The surface covered by this nanobody is made of short stretches of helix, the loops beside them and the target's C-terminal tail. It mixes hydrophobic and charged side chains with exposed backbone, and belongs to a HEAT repeat domain-containing protein from Actinokineospora.

Target: MDDKSRAELLGIVRRGEVVSATDALLCIVLNEPDNRWVEQVVLECLEAGKTEAVRQLAVTCVGHIVRLHGELVDSRLRRKLDEYAKDPTYAGLVEAARDDIEVYERRGPF

Starting nanobody: QVQLVESGGRLVQTGGSLRLSCAASGDTSLVVVTGWFRQAPGKEREFVAAIILRGGKTYYADSVAGRFTISRDNAKNTVALQMNSLKPEDTAIYYCAAEHLFSGPREYDYWGQGTQVTVSS

Co-folded model of the target and the binder:
């Protein structure tokens, strides 16, 4: 995506209206080729997402990142998953993301 | 929907080389993994190799590691399997398969028709 589109989508994510923010976050994760940028956006949502829906999608998007790219570069994403695992609201989503990490980063998608 | 078409299977001698190709068409933007599987007569289908399309990370079965190379061609919708140092044990129908992001992990929902590889003694 170009810089203007990235800035517009990130602004929507940050404003935090549930439908538009989750749509924008998913759009960034699925379409932006700069994975380092994508990881930073997801991390920001885990740290400061305004709604449970945005935070839940951010947990799921950690799994999407590793399925799409084969790795997680920023170790803070893994630490945030560990923090989220303590909350029953997110525990199932964290386990799904951890399974994606195990399969796609370590064992292989087979 | 995604369509996969394999090509390149043929008869080769032991020690020879062969390159298989898998062309993908349709809604390919969220295909995350393309893999090769093979099935010999009387055996279960087995994993051969896979590539995560965006990141380029590759995986190989132990039986082919060091002999086979999976790659994504510059055409973007084509994945190749370079097969070197072929053995009679590599004789099989080779299938290309694809995983979509919204399928479950390791769920290969799309399969080609297969291409026969025969390695003679």
């Amino acid at each position: 995506m170009d810089d203007k589109s990235r800035a517009e989508l990130l602004g929507i994510v940050r404003r935090g209206e549930v439908v538009s923010a989750t749509d924008a976050l998913l759009c960034i994760v699925l379409n932006e080729p700069d994975n380092r940028w994508v990881e930073q956006v997801v991390l920001e949502c885990l740290e400061a997402g305004k709604t449970e829906a945005v935070r839940q999608l951010a947990v799921t998007c950690v799994g999407h990142i590793v399925r799409l790219h084969g790795e997680l570069v920023d170790s803070r994403l893994r630490r945030k998953l560990d923090e989220y695992a303590k909350d029953p609201t997110y525990a199932g989503l964290v386990e799904a993301a951890r399974d994606d990490i195990e399969v796609y980063e370590r064992r292989g998608p087979f | 929907q995604v369509q996969l078409v394999e090509s390149g299977g043929r008869l080769v001698q032991t020690g020879g080389s062969l390159r298989l190709s898998c062309a993908a068409s349709g809604d390919t933007s969220l295909v995350v993994v393309t893999g090769w599987f093979r099935q010999a007569p009387g055996k279960e289908r087995e994993f051969v190799a896979a590539i995560i399309l965006r990141g380029g990370k590759t995986y190989y079965a132990d039986s082919v590691a060091g002999r086979f190379t999976i790659s994504r061609d510059n055409a973007k919708n084509t994945v190749a399997l370079q097969m070197n140092s072929l053995k009679p044990e590599d004789t099989a129908i080779y299938y290309c398969a694809a995983e979509h992001l919204f399928s479950g992990p390791r769920e290969y929902d799309y399969w080609g028709q297969g291409t026969q590889v025969t390695v003679s003694s």

Each chain is numbered sequentially, without an antibody numbering scheme. All structures and effects of swaps were computed, not measured. Each variant was made from the baseline, meaning the best design up to that point.

E99→A, in CDR3, was predicted to improve binding and became the baseline. The glutamate had formed a salt bridge with target R67 and a hydrogen bond to target Y104, whereas alanine made no lasting contact. Elsewhere, binder K57 and Y59 gained contacts with Y104, and binder F102 reached target H64. Burying a carboxylate strips away its water, which may have cost more here than its bonds repaid.

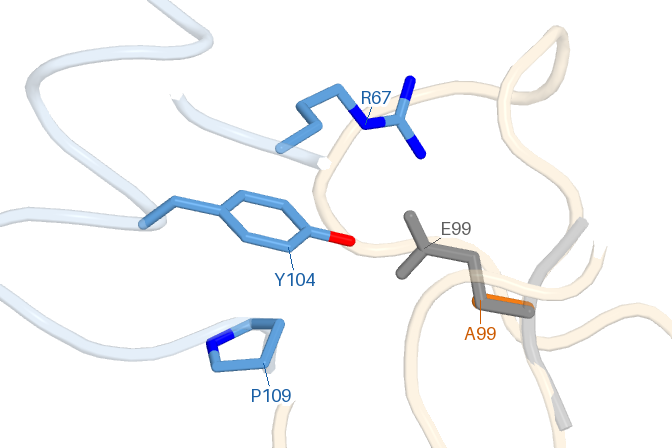
E99→A near target R67, Y104 and P109, with the old side chain gray, the new one orange and target residues blue. Each close-up shows one of several predicted models, with close polar atoms joined by dashes; a bond that most other predictions lack is treated as absent in the text.

G55→A, in CDR2, was computed to be favorable and was carried forward. Glycine had only grazed target L68 and H69; alanine rested against H69, while binder I52 lost that contact. The methyl group may have filled a small gap or steadied the loop.

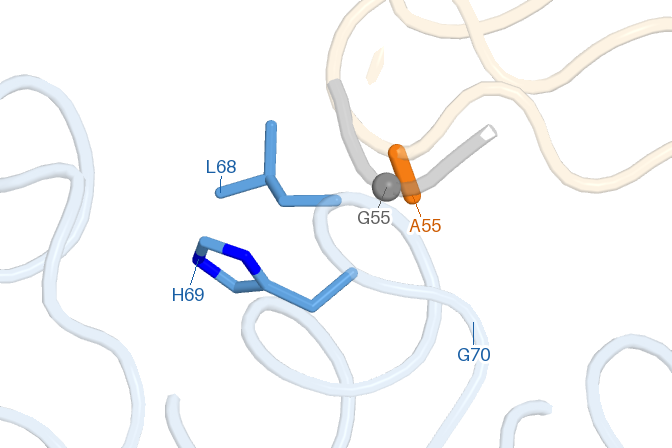
G55→A beside target L68, H69 and G70.

Y108→V, in CDR3, was predicted to be neutral and was not kept. Tyrosine had lain against target P109 and hydrogen-bonded to its backbone. Valine instead met target F110, as did binder V33, F37 and A50. Contacts with target L68 and Y104 were lost elsewhere, suggesting an even trade.

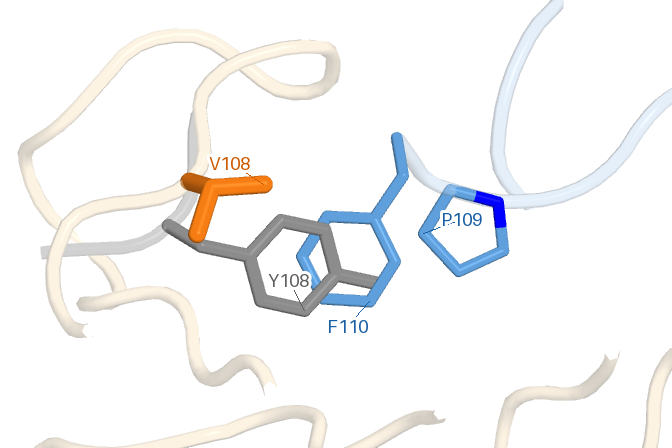
Y108→V with target P109 and F110.

L101→Q, in CDR3, gave a poorer predicted binder. Leucine had nestled against target H64 and R67. Glutamine kept the backbone hydrogen bond to R67 and added a bond to H64, but leaned toward target L30 and L68. The polar bond apparently did not replace leucine's hydrophobic fit.

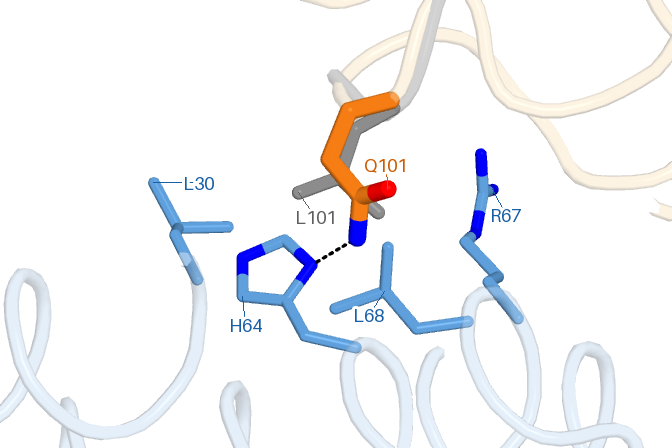
L101→Q among target L30, H64, R67 and L68.

K57→H + Y59→H + S103→Y was predicted to impair binding greatly. In CDR2, K57 had hydrogen-bonded to the backbone of target G70 and Y104, and Y59 to that of Y104. The histidines lost these bonds, although H59 found the backbone of target G108. In CDR3, Y103 kept its backbone bond to target R67. Histidine's shorter reach is a plausible cause, but no swap was tested alone.

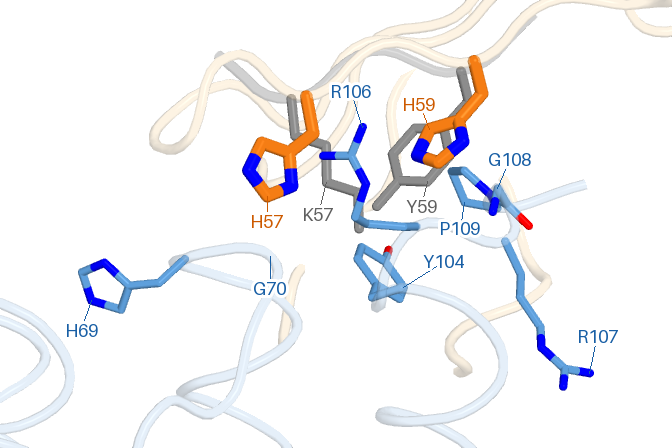
Y59→H and K57→H near target G70, Y104, G108 and P109.

With R106→Y, in CDR3, the nanobody was predicted to bind worse. Tyrosine preserved contact with target V103 and F110 and replaced a like-charge approach to target R107 with a hydrogen bond. However, the salt bridge to target D99 disappeared, and binder P105 left target Y104. The bulky ring may have unsettled the neighboring part of the loop.

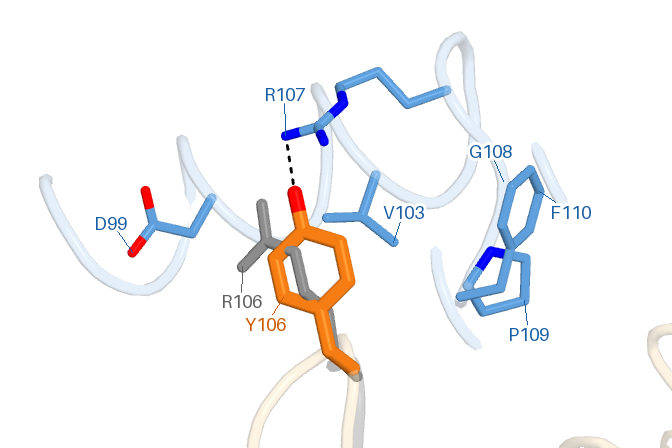
R106→Y near target D99, V103, R107 and F110.

V33→A + A55→N + Y59→F was computed to be strongly unfavorable. In CDR1, A33 only skimmed target Y104, which valine had pressed against. N55 added a hydrogen bond to the backbone of target H69. F59, lacking tyrosine's hydroxyl, lost its bond to the Y104 backbone, and binder K57 did too. A looser hold on Y104 probably mattered, though the blame cannot be divided among the swaps.

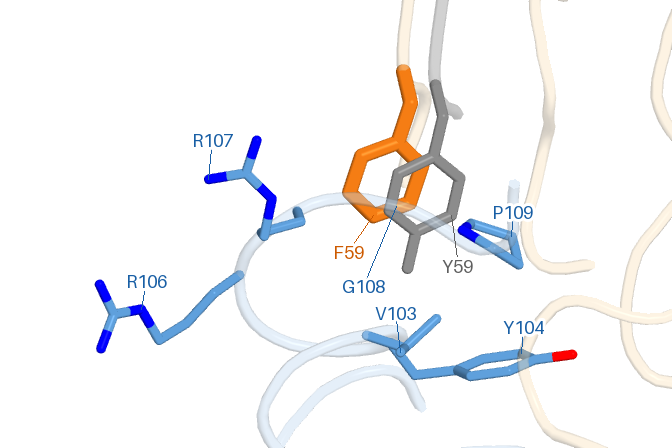
Y59→F beside target Y104, R107, G108 and P109.

V33→T was predicted to be harmless but no improvement, so the baseline stood. Threonine is nearly the same shape as valine, and it exchanged a nonpolar contact with target Y104 for a hydrogen bond. The site seemed to accept some polarity at this size.

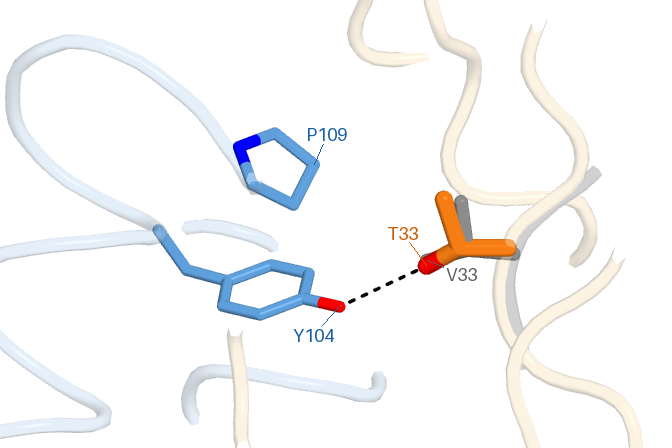
V33→T with target Y104 and P109.

G104→S, in CDR3, left predicted binding about the same and was set aside. The glycine backbone had hydrogen-bonded to target R67, which serine merely brushed. Neighboring backbone bonds to R67 may have made this one dispensable.

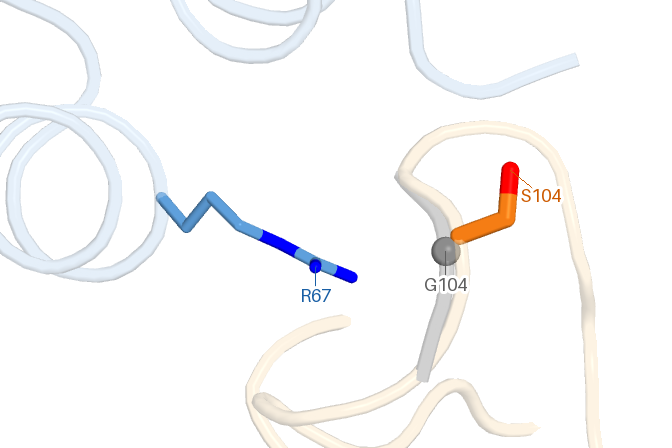
G104→S next to target R67.

A55→Y + L101→V + P105→R produced a far poorer predicted binder. Y55 stayed against target H69, and V101 spread its contacts to target L30 and L68. In CDR3, proline had fitted against target D99, D100, V103 and Y104; arginine reached only D99, forming a salt bridge. Binder K57 also lost its hold on the target. Removing the rigid proline could explain the drop, but the other swaps may have contributed.

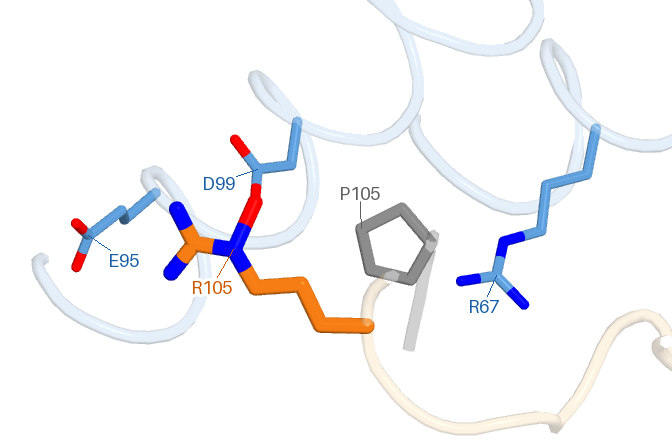
P105→R near target R67, E95 and D99, with the old binder laid onto the new pose.

R106→K was computed to make little difference, and arginine stayed. Lysine still lay against target V103 and F110, with neither the salt bridge to target D99 nor the close approach to target R107. Those effects may have cancelled. This also suggests that losing the bridge was not the whole trouble with tyrosine here.

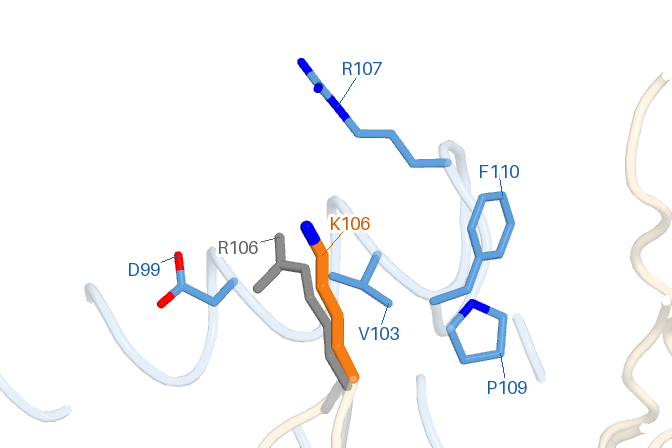
R106→K near target D99, V103, R107 and F110.

R54→F + S103→G + Y108→V was predicted to be helpful and became the baseline. In CDR2, arginine had touched target L68 and hydrogen-bonded to the backbone of target L30. Phenylalanine covered a broader patch, formed by target N31, E32, P33, L68 and H69. G103 retained the backbone bond to target R67, while V108 joined binder V33, F37 and A50 around target F110. Since Y108→V alone had been neutral, the gain presumably needed at least one of the other swaps, perhaps the wide aromatic contact of F54.

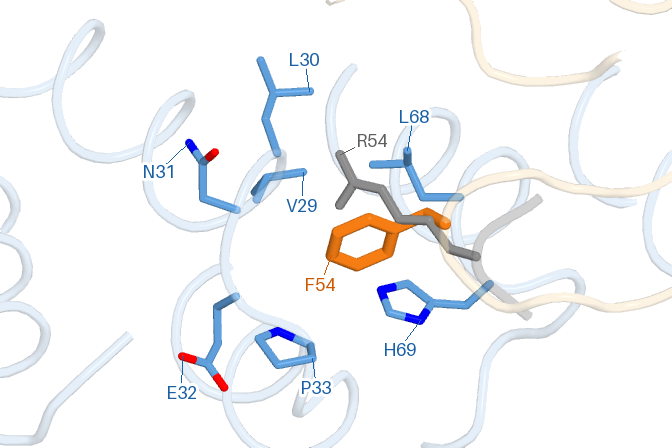
R54→F beside target L30, N31, E32, P33, L68 and H69.

Y59→L was predicted to be very harmful. Leucine still touched target G108 and P109, but lost contact with target Y104 and R107 and had no hydroxyl to offer the Y104 backbone. Binder K57 lost its bond there as well. This single swap supports the idea that changing Y59 had hurt the earlier combinations.

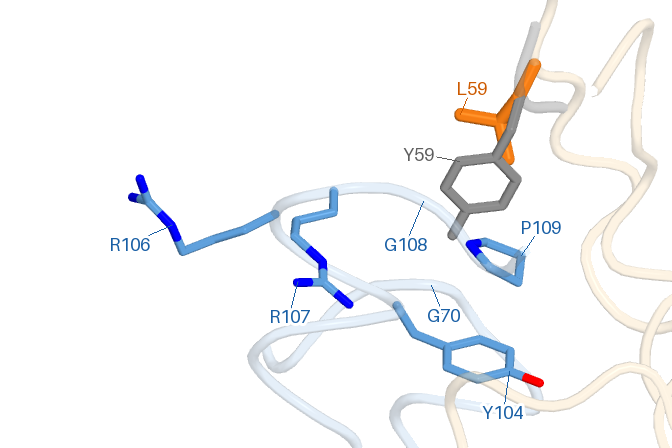
Y59→L near target Y104, R107, G108 and P109.

G103→R was computed to be unfavorable. Its backbone bond to target R67 survived, and the new side chain found no partner. Binder K57 lost its bond to target Y104, but the local contacts do not explain the result.

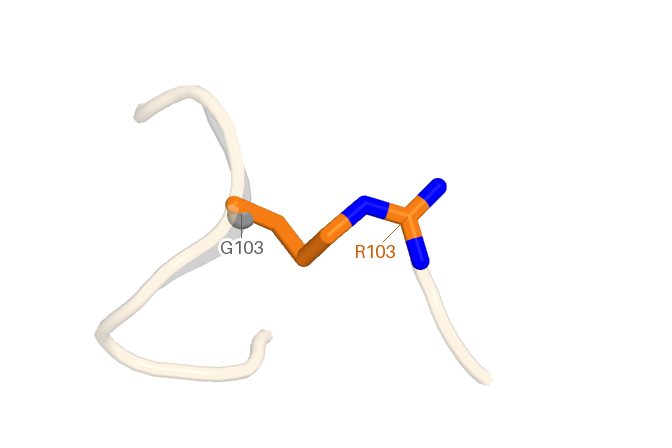
G103→R, with no target residue close enough to be drawn.

The L101→Y variant was predicted to bind far worse. Tyrosine kept leucine's partners, hydrogen-bonded to target H64 and reached target L68. Its neighbors suffered, however: binder H100 lost its backbone bond to target R67, and binder F102 left H64. The larger ring probably displaced the loop despite gaining contacts of its own.

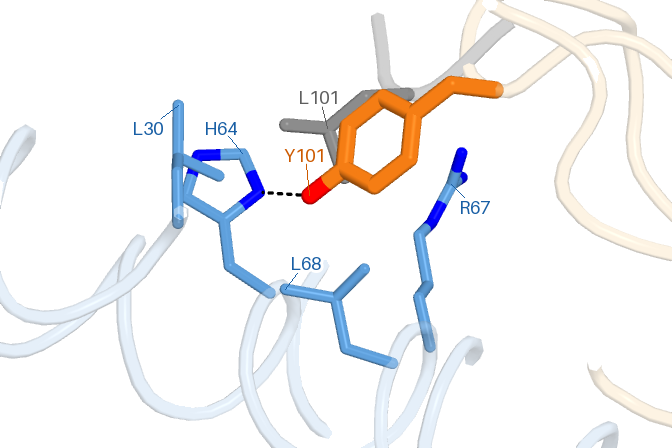
L101→Y among target L30, H64, R67 and L68.

F102→Y, in CDR3, was predicted to leave binding essentially unchanged and was not adopted. Either ring rested against target H64, and the added hydroxyl made no new bond to the target.

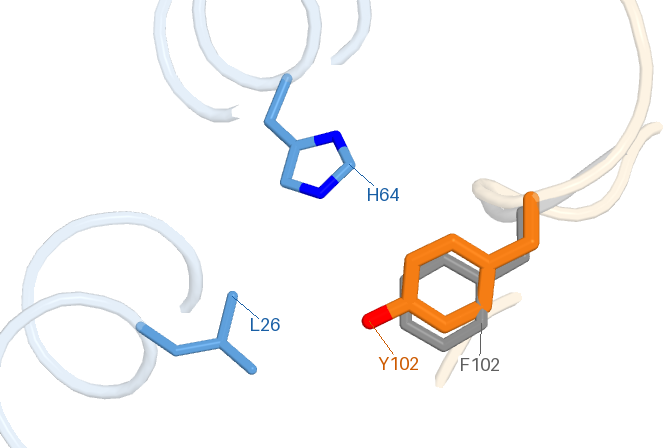
F102→Y with target L26 and H64.

V33→I was predicted to impair binding severely. Isoleucine touched the same target residues as valine, Y104, P109 and F110, yet binder I52, K57 and Y59 each lost an interaction with Y104. In a crowded spot, one extra carbon may have been enough to push that residue away from CDR2.

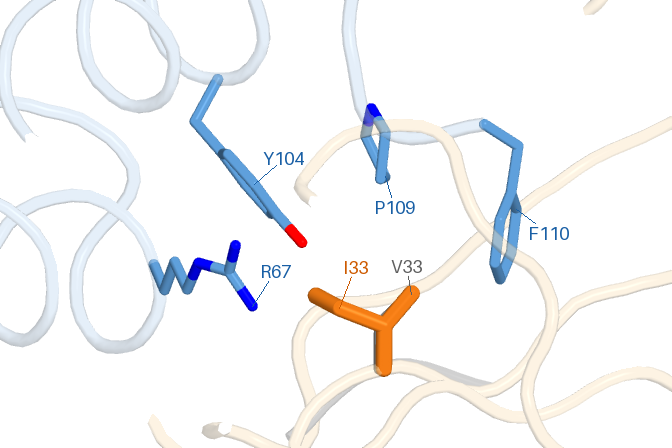
V33→I near target R67, Y104, P109 and F110.

The best design overall carried R54→F + G55→A + E99→A + S103→G + Y108→V. It was a far better predicted binder than the starting nanobody, and its interface was modelled with confidence.

Final nanobody: QVQLVESGGRLVQTGGSLRLSCAASGDTSLVVVTGWFRQAPGKEREFVAAIILFAGKTYYADSVAGRFTISRDNAKNTVALQMNSLKPEDTAIYYCAAAHLFGGPREVDYWGQGTQVTVSS

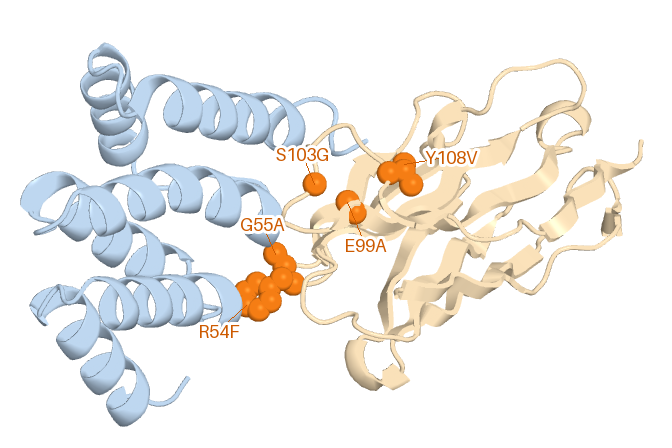
The final complex, with the target pale blue, the binder pale orange and side chains that differ from the start as orange spheres.

The predictions favor a binder that holds target Y104 closely. That means tyrosine at binder position 59 and probably lysine at 57 to reach its backbone, with a valine-sized residue at 33 beside it. Threonine was tolerated there, but isoleucine was not. They also favor alanine at 55 against target H69, and alanine over glutamate at 99. Phenylalanine at 54, glycine at 103 and valine at 108 were favored as a set, with F54 covering the patch around target P33 and L68, and V108 helping to enclose target F110.

In CDR3, the predictions favor backbone hydrogen bonds to target R67, leucine at 101, and arginine or lysine over tyrosine at 106. Either phenylalanine or tyrosine suits 102, and proline at 105 is worth keeping, though it was never changed alone. They argue against replacing Y59, enlarging V33, putting glutamine or tyrosine at 101, or placing arginine at 103. On this surface, an added hydrogen bond or salt bridge seldom helped predicted binding when established contacts were lost in exchange.